Target, the UPF0122 protein DEO89_03575 from Eubacteriales (possibly a single domain of it): MDEIVRLSYLYDFYGPLLKEKQRQIFENYVLDDYSLSEIAGEYGMTRQGVHDIVKRSSEKLEEYESKLKLYRRFQGARERLEKVEELVRGEDLQNAEKIRSLTHEVYEML

Starting binder, a nanobody: QVQLQESGGGLVQPGGSLRLSCAASGTLLMFNIVGWYRQAPGKERELVASITPLGRTHYAESVEGRFTISRDNVKNTLYLQMNSLKPEDTAMYYCRDPSSGSWGQGTQVTVSS

Structure prediction before any mutation:
Amino acid sequence: MDEIVRLSYLYDFYGPLLKEKQRQIFENYVLDDYSLSEIAGEYGMTRQGVHDIVKRSSEKLEEYESKLKLYRRFQGARERLEKVEELVRGEDLQNAEKIRSLTHEVYEML
Amino acid sequence: QVQLQESGGGLVQPGGSLRLSCAASGTLLMFNIVGWYRQAPGKERELVASITPLGRTHYAESVEGRFTISRDNVKNTLYLQMNSLKPEDTAMYYCRDPSSGSWGQGTQVTVSS
Repeated sequence: MDEIVRLSYLYDFYGPLLKEKQRQIFENYVLDDYSLSEIAGEYGMTRQGVHDIVKRSSEKLEEYESKLKLYRRFQGARERLEKVEELVRGEDLQNAEKIRSLTHEVYEML
Repeated sequence: QVQLQESGGGLVQPGGSLRLSCAASGTLLMFNIVGWYRQAPGKERELVASITPLGRTHYAESVEGRFTISRDNVKNTLYLQMNSLKPEDTAMYYCRDPSSGSWGQGTQVTVSS
């Protein structure tokens, strides 16, 4: 998985825990696809200063995930539900027990 | 594998409205950060709106207050409600799932008198 894509998911879960300026700069970088130079110009900062904020914000998001694991649990649920979608796609709906088992596993992960 | 199909584009007068749809298969949109991008002739694709698994939305400044992104998890479909359309909104509109790298075919929106 692309590092920016991973950080976008971590930001979805933990972004509110970042300070407001860190959030705004981080959103520009990971969601708006702005370059470090573009962000620096917008905020009246050096490119290195923006890079340092992005780096520290990324490290903080990874620290939250290492302790809380919300994204890892989310990925587990996603994988099970994607299998359920495969089993119900098309004309074959005779996998009821497998479907119930996967949905129960998702419930237990939450 | 992941397939995205846009629809709902068309010709509309300034001030009008359109609703774009993006039907997805091979992935569940509710678990992905997904969005709408647009590309006007001679320009690069730009983000218009995005929505996250937790339902957080983000909009380009040029469309904020006029466009609304939403997702129907049962239909596995992404929407873009576009109100108060301007000629500057004329572009090919794409839905995208960055985690899979997938793009749709695009749907043309043309705003002119």

All structures and binding outcomes below were computed, and none was measured experimentally. Residues are numbered sequentially along each chain, not by an antibody scheme.

The site was largely helical and combined hydrophobic and acidic side chains. In the binder's CDR1, Phe31 lay against target Phe74, Arg78 and Leu81, and Ile33 against target Ser8 and Tyr9. In CDR2, Thr52, Arg56 and the backbone of Leu54 converged on target Asp12, while binder His58 hydrogen-bonded to target Asp32. Each step mutated the running best, initially the starting binder.

## Step 1: I33P/H58N

The predicted effect of I33P/H58N was much weaker binding. Binder Ile33 had made a backbone hydrogen bond to target Tyr9, and His58 had engaged target Asp32. The variant could not be placed reliably on the target, so its contacts were unknown and neither mutation could be singled out.

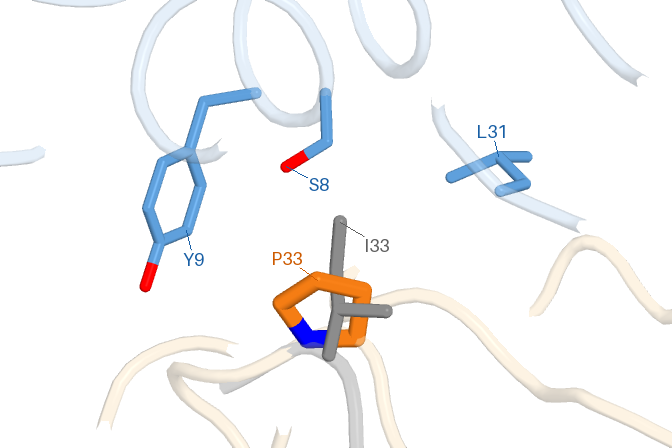
I33P near target Ser8, Tyr9 and Leu31, with the old side chain in gray, the new one in orange and target residues in blue. The close-ups each come from a single predicted structure, whose polar contacts are dashed; the discussion ignores those that don't recur across predictions.

## Step 2: I33Y

In silico, I33Y lowered the predicted affinity for the target. No dependable bound arrangement emerged. The aromatic ring may have been too bulky for the space that isoleucine occupied beside target Ser8 and Tyr9.

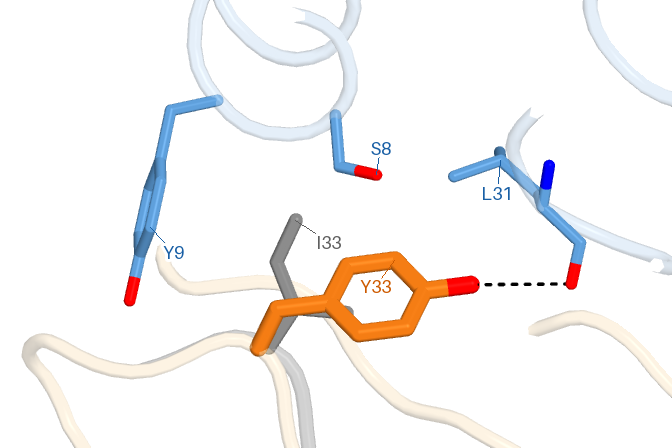
I33Y beside target Ser8, Tyr9 and Leu31.

## Step 3: T27R

The T27R variant was predicted to be about as good a binder as the running best. In CDR1, Thr27 only grazed target Glu82, whereas arginine formed a salt bridge with it, and binder Asn32 gained a hydrogen bond to the same glutamate. Stripping water from the charges may have offset these gains. The mutation was not kept.

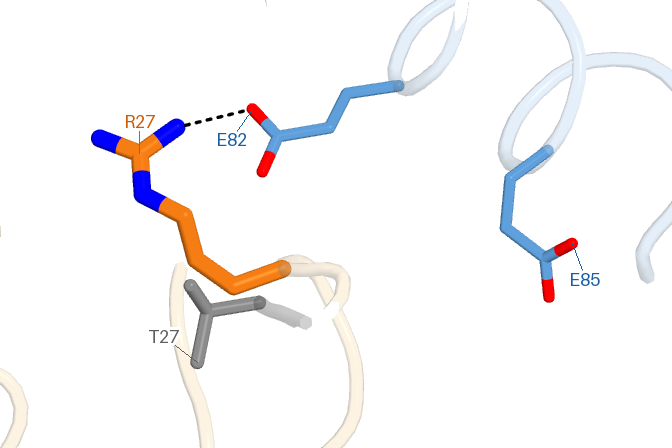
T27R with target Glu82 and Glu85.

## Step 4: P98R

The next mutation, P98R, greatly helped modelled binding. In CDR3, Pro98 had made only glancing contact with target Val5. Arginine hydrogen-bonded to the target backbone at Val30 and Leu31, lay against Leu31 and formed a salt bridge with Asp33. Binder framework residue Tyr37 also bonded to target Asp33, while CDR1 lost some contacts and rearranged its bonding to target Tyr9.

A long, positive side chain probably suited the acidic loop and nearby carbonyls, to which proline could donate no hydrogen bond. This variant became the running best.

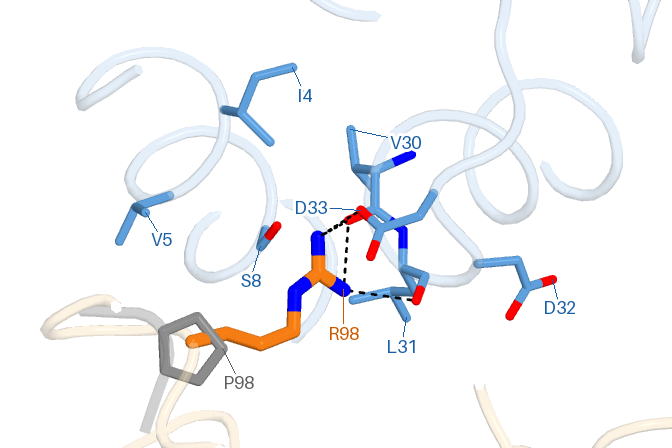
P98R among target Val5, Val30, Leu31 and Asp33.

## Step 5: T52I/P53F

Variant T52I/P53F behaved in the predictions as a severely compromised binder. In CDR2, Ile52 reached target Leu31 but lacked threonine's hydrogen bond to Asp12. Binder Phe53 kept proline's contacts with target Tyr9 and Phe74 and added Asp12 and Phe13. The lost hydroxyl, crowding by the ring, or both may have outweighed the wider packing.

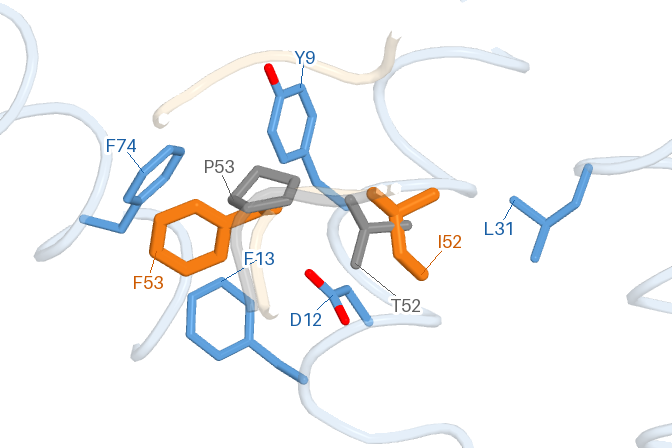
T52I/P53F with target Tyr9, Asp12, Phe13, Leu31 and Phe74.

## Step 6: I33P/H58K

With I33P/H58K included, the binder was expected to underperform the running best. Binder Pro33 still touched target Tyr9 but no longer Ser8. Binder Lys58 replaced histidine's hydrogen bond, by then to target Glu27, with salt bridges to Glu27 and Asp32 and contact with Leu31. Reduced packing or backbone strain from proline could have dominated, but the mutations were not tested separately.

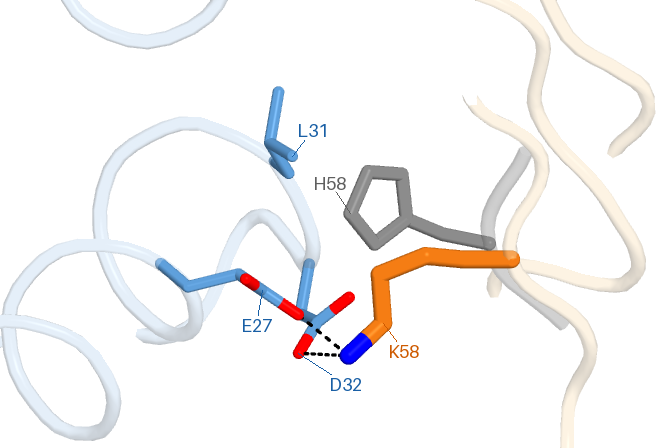
H58K facing target Glu27, Leu31 and Asp32.

## Step 7: T52V

The computed effect of T52V was weaker binding. Valine still lay against target Asp12 but could not hydrogen-bond to it, and binder Arg56 lost contact with target Pro16. Because valine resembles threonine in shape, with a methyl replacing the hydroxyl, this comparison suggested that the hydrogen bond itself mattered.

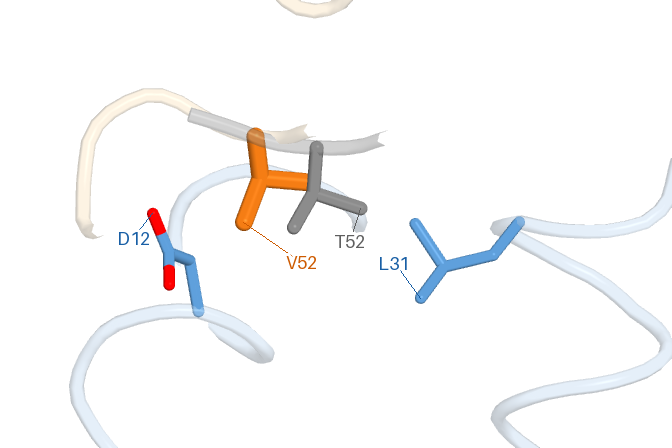
T52V beside target Asp12 and Leu31.

## Step 8: P53V/R96K

In silico, P53V/R96K left the expected affinity essentially unaltered. Binder Val53 preserved the packing against target Tyr9 and Phe74 and added a backbone hydrogen bond to Asp12. In CDR3, Lys96 lost arginine's salt bridge to target Asp33 and found no lasting partner. The changes may have cancelled, or each may have mattered little. Neither was retained.

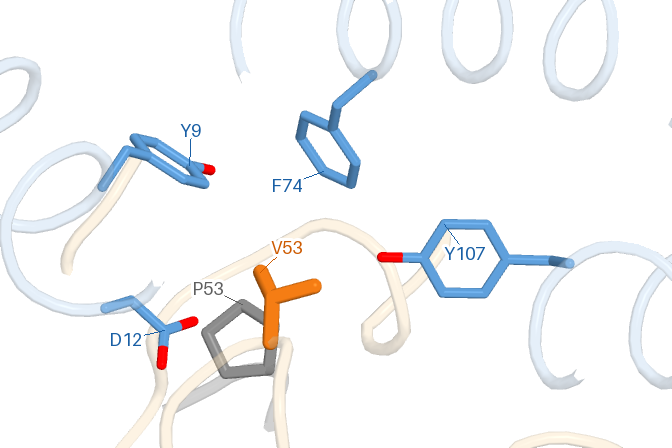
P53V with target Tyr9, Asp12, Phe74 and Tyr107.

## Step 9: I33L

The I33L variant was a better predicted binder than the running best. Leucine maintained contact with target Ser8 and Tyr9 and also reached Val5. Binder Arg98 gained a hydrogen bond to target Ser8 but lost its bonds to Leu31 and Asp33, and binder Tyr37 also released Asp33. Branching farther from the backbone probably gave the aliphatic side chain a better fit against the helix. I33L was carried forward with P98R.

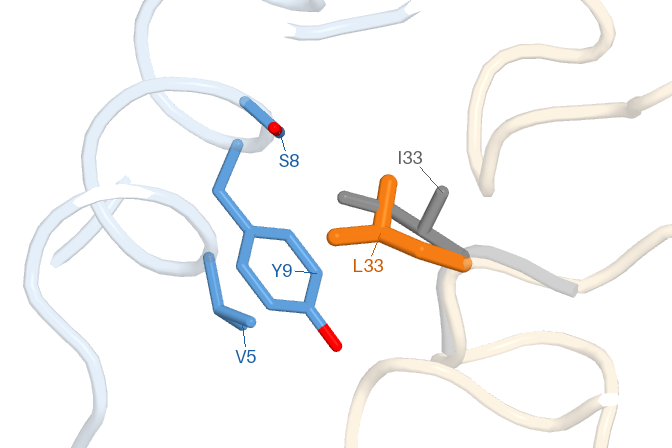
I33L against target Val5, Ser8 and Tyr9.

## Step 10: L54F

Next came L54F, which hurt computed binding. Like leucine, phenylalanine at this CDR2 position rested on target Asp12 and Phe13 and kept the backbone hydrogen bond to Asp12. The contacts did not explain the loss.

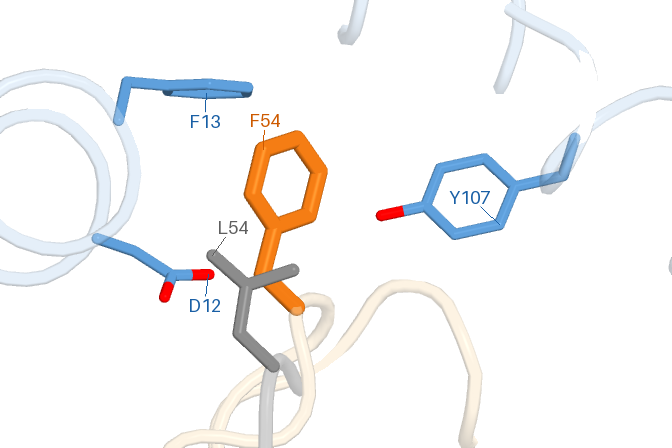
L54F near target Asp12, Phe13 and Tyr107.

## Step 11: S50P/R98K

Variant S50P/R98K behaved as an improved binder in the model. In CDR2, Ser50 had no persistent target contact, whereas proline settled against target Leu31. Binder Lys98 kept the bond to the target Val30 backbone, gave up that to Ser8 and restored the Asp33 salt bridge. Binder Tyr37 regained its bond to target Asp33. Added nonpolar packing, better charge pairing or both could have been responsible, and both mutations joined the running best.

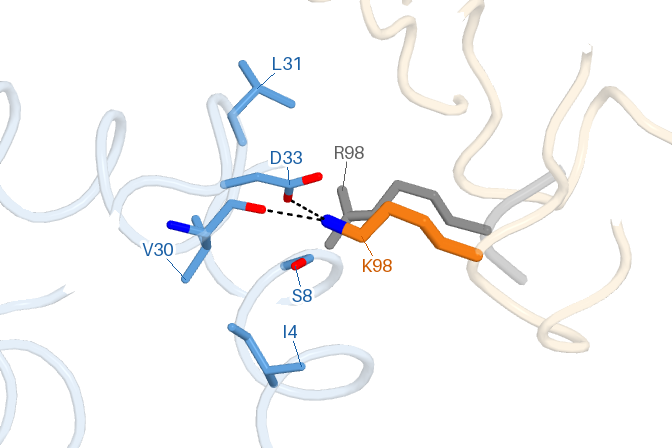
R98K with target Ser8, Val30, Leu31 and Asp33.

## Step 12: L33Y

With L33Y present, the binder was predicted to fall short of the running best. Tyrosine hydrogen-bonded to the target Ser8 backbone and touched Leu31, but abandoned leucine's contacts with Val5 and Tyr9. Together with step 2, this suggested that the surface suited a medium aliphatic group better than a large ring.

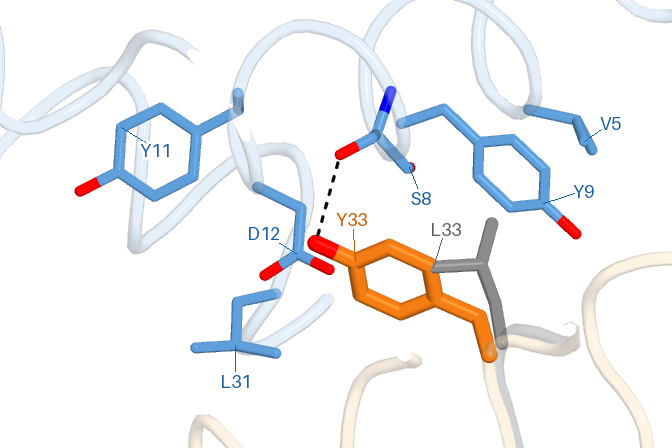
L33Y among target Val5, Ser8, Tyr9 and Leu31.

## Step 13: T52R/H58N

The expected effect of T52R/H58N was far weaker binding. Binder Arg52 exchanged threonine's hydrogen bond to target Asp12 for a salt bridge, while Asn58 lost histidine's bonds to target Glu27 and Asp32. Binder Pro50 also left target Leu31, although Arg96 paired with target Asp33. Arginine's bulk or asparagine's shorter reach may have cost more than the new charge pairs supplied.

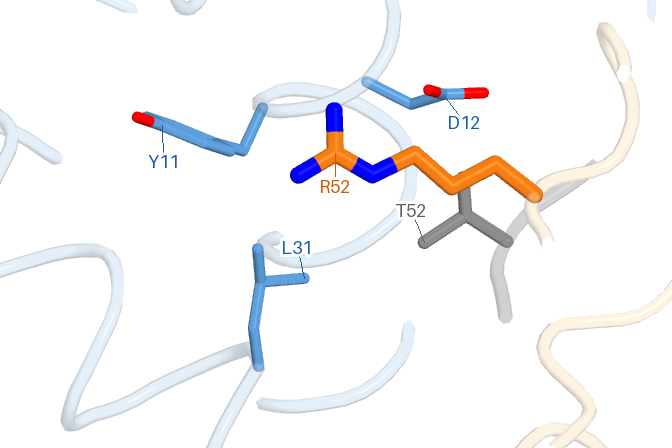
T52R near target Tyr11, Asp12 and Leu31.

## Step 14: N32D

In silico, N32D made no appreciable difference to predicted affinity. The hydrogen bond from this CDR1 residue to target Arg78 became a salt bridge, suggesting that a neutral or an acidic partner served similarly there. Asn32 was retained.

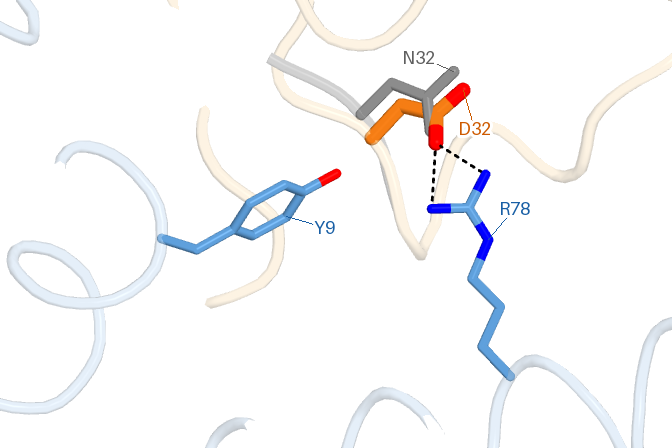
N32D with target Tyr9 and Arg78.

## Step 15: F31H/L54D

The F31H/L54D variant was computed to be a much worse binder than the running best. Binder His31 kept phenylalanine's contacts. Binder Asp54 retained its backbone hydrogen bond but lost leucine's packing against target Asp12 and Phe13, and brought a negative charge close to Asp12. Binder Pro50 and Pro53 also lost contact with target Leu31 and Phe74, respectively. Repulsion was a plausible cause, though the more polar ring at position 31 could have contributed.

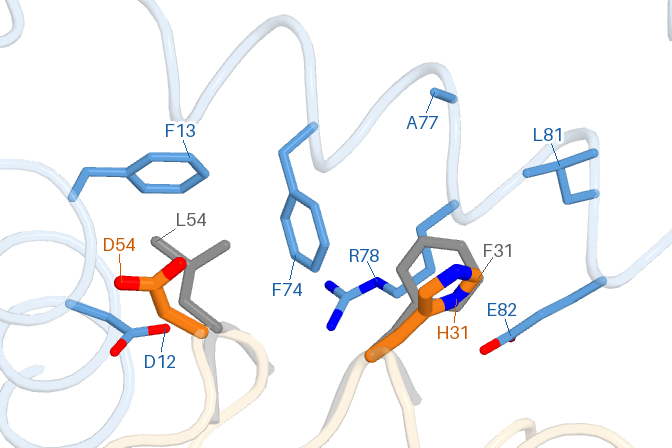
F31H/L54D with target Asp12, Phe13, Phe74, Arg78 and Leu81.

## Step 16: K98P

The reversion K98P badly hurt predicted binding. Proline merely brushed target Val5, and lysine's bonds to target Val30 and Asp33 vanished, along with the bond from binder Tyr37 to Asp33. This mirrored step 4 and supported the inference that the position needed a long, positive side chain.

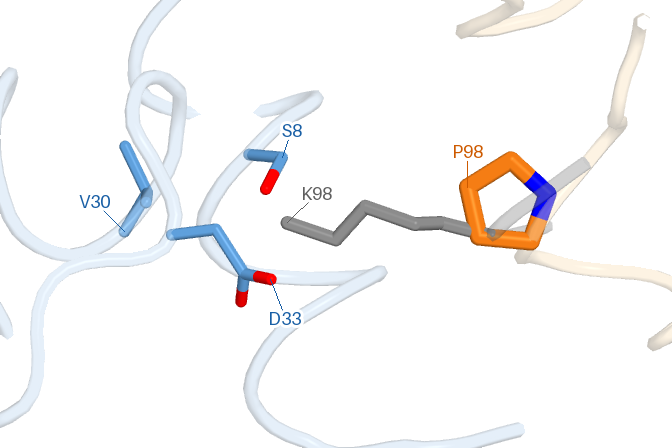
K98P near target Ser8, Val30 and Asp33.

## Step 17: F31D

Variant F31D behaved as a heavily compromised binder in the model. Aspartate hydrogen-bonded to target Tyr9 and paired with Arg78, but sat near the like-charged Glu82 and lost the ring's packing against Phe74, Arg78 and Leu81. The binder shifted on the target, with Leu28 leaving target Glu82 and Glu85, and Leu33 leaving target Val5. The ring had probably anchored CDR1.

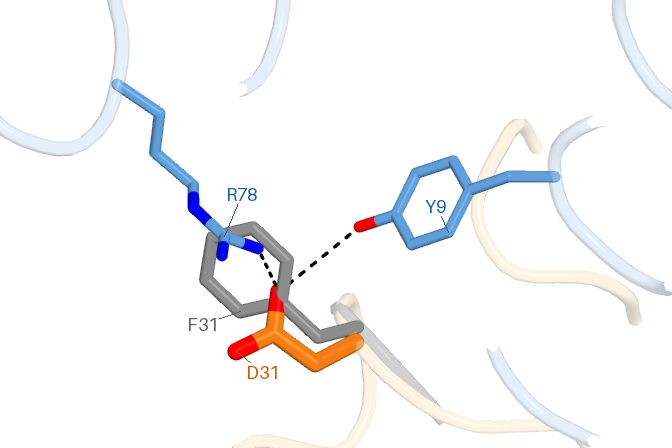
F31D with target Tyr9 and Arg78, the old binder superimposed on the new pose.

## Step 18: R56L

With R56L included, the binder was expected to track the running best closely. In CDR2, Arg56 had touched target Pro16 and held Asp12 through a salt bridge and a bond to its backbone. Leucine instead lay against target Tyr11 and Leu31, so nonpolar packing may have compensated for the polar contacts. The mutation was not adopted.

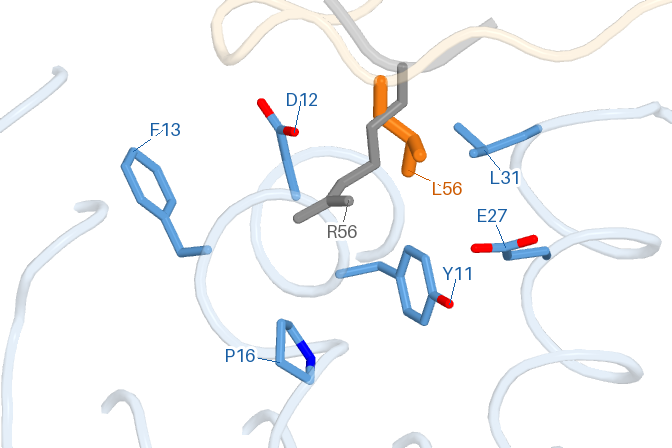
R56L among target Tyr11, Asp12, Pro16 and Leu31.

## Final design and target preferences

The best design overall carried I33L/S50P/P98K and was predicted to bind far better than the starting nanobody, with a confidently modelled interface.

Final sequence: QVQLQESGGGLVQPGGSLRLSCAASGTLLMFNLVGWYRQAPGKERELVAPITPLGRTHYAESVEGRFTISRDNVKNTLYLQMNSLKPEDTAMYYCRDKSSGSWGQGTQVTVSS

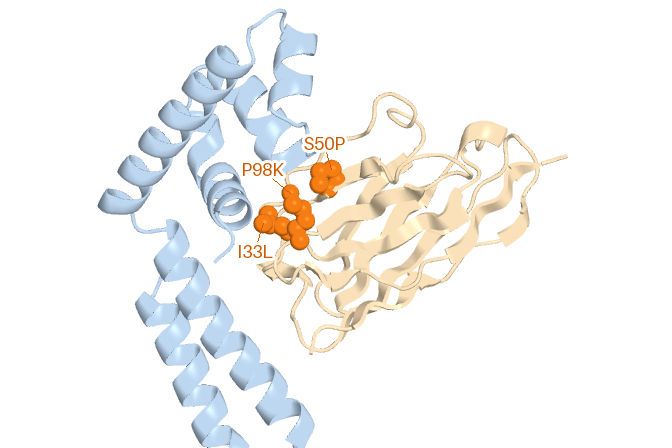
The final complex, with the target in pale blue, the binder in pale orange and side chains that differ from the start as orange spheres.

The predictions favored a binder that combined nonpolar packing along the helices with well-placed donors for the target's acids. The clearest gain came from lysine or arginine at binder position 98, facing target Val30 and Asp33. In CDR1, they favored the Phe31 ring against target Phe74, Arg78 and Leu81, and aliphatic Leu33 across target Val5, Ser8 and Tyr9. Around target Asp12, they favored the hydroxyl of binder Thr52 and the moderate, nonpolar bulk of Leu54. Binder Pro50 and His58 appeared useful but were changed only alongside other mutations, while positions 27, 32 and 56 tolerated the alternatives tried.

The predictions argued against proline at binder position 98, aspartate at 31, tyrosine at 33, valine at 52 and phenylalanine at 54. Less directly, they also disfavored proline at 33 and an acid beside target Asp12. An added salt bridge did not by itself ensure better predicted binding, especially when it came at the expense of existing packing.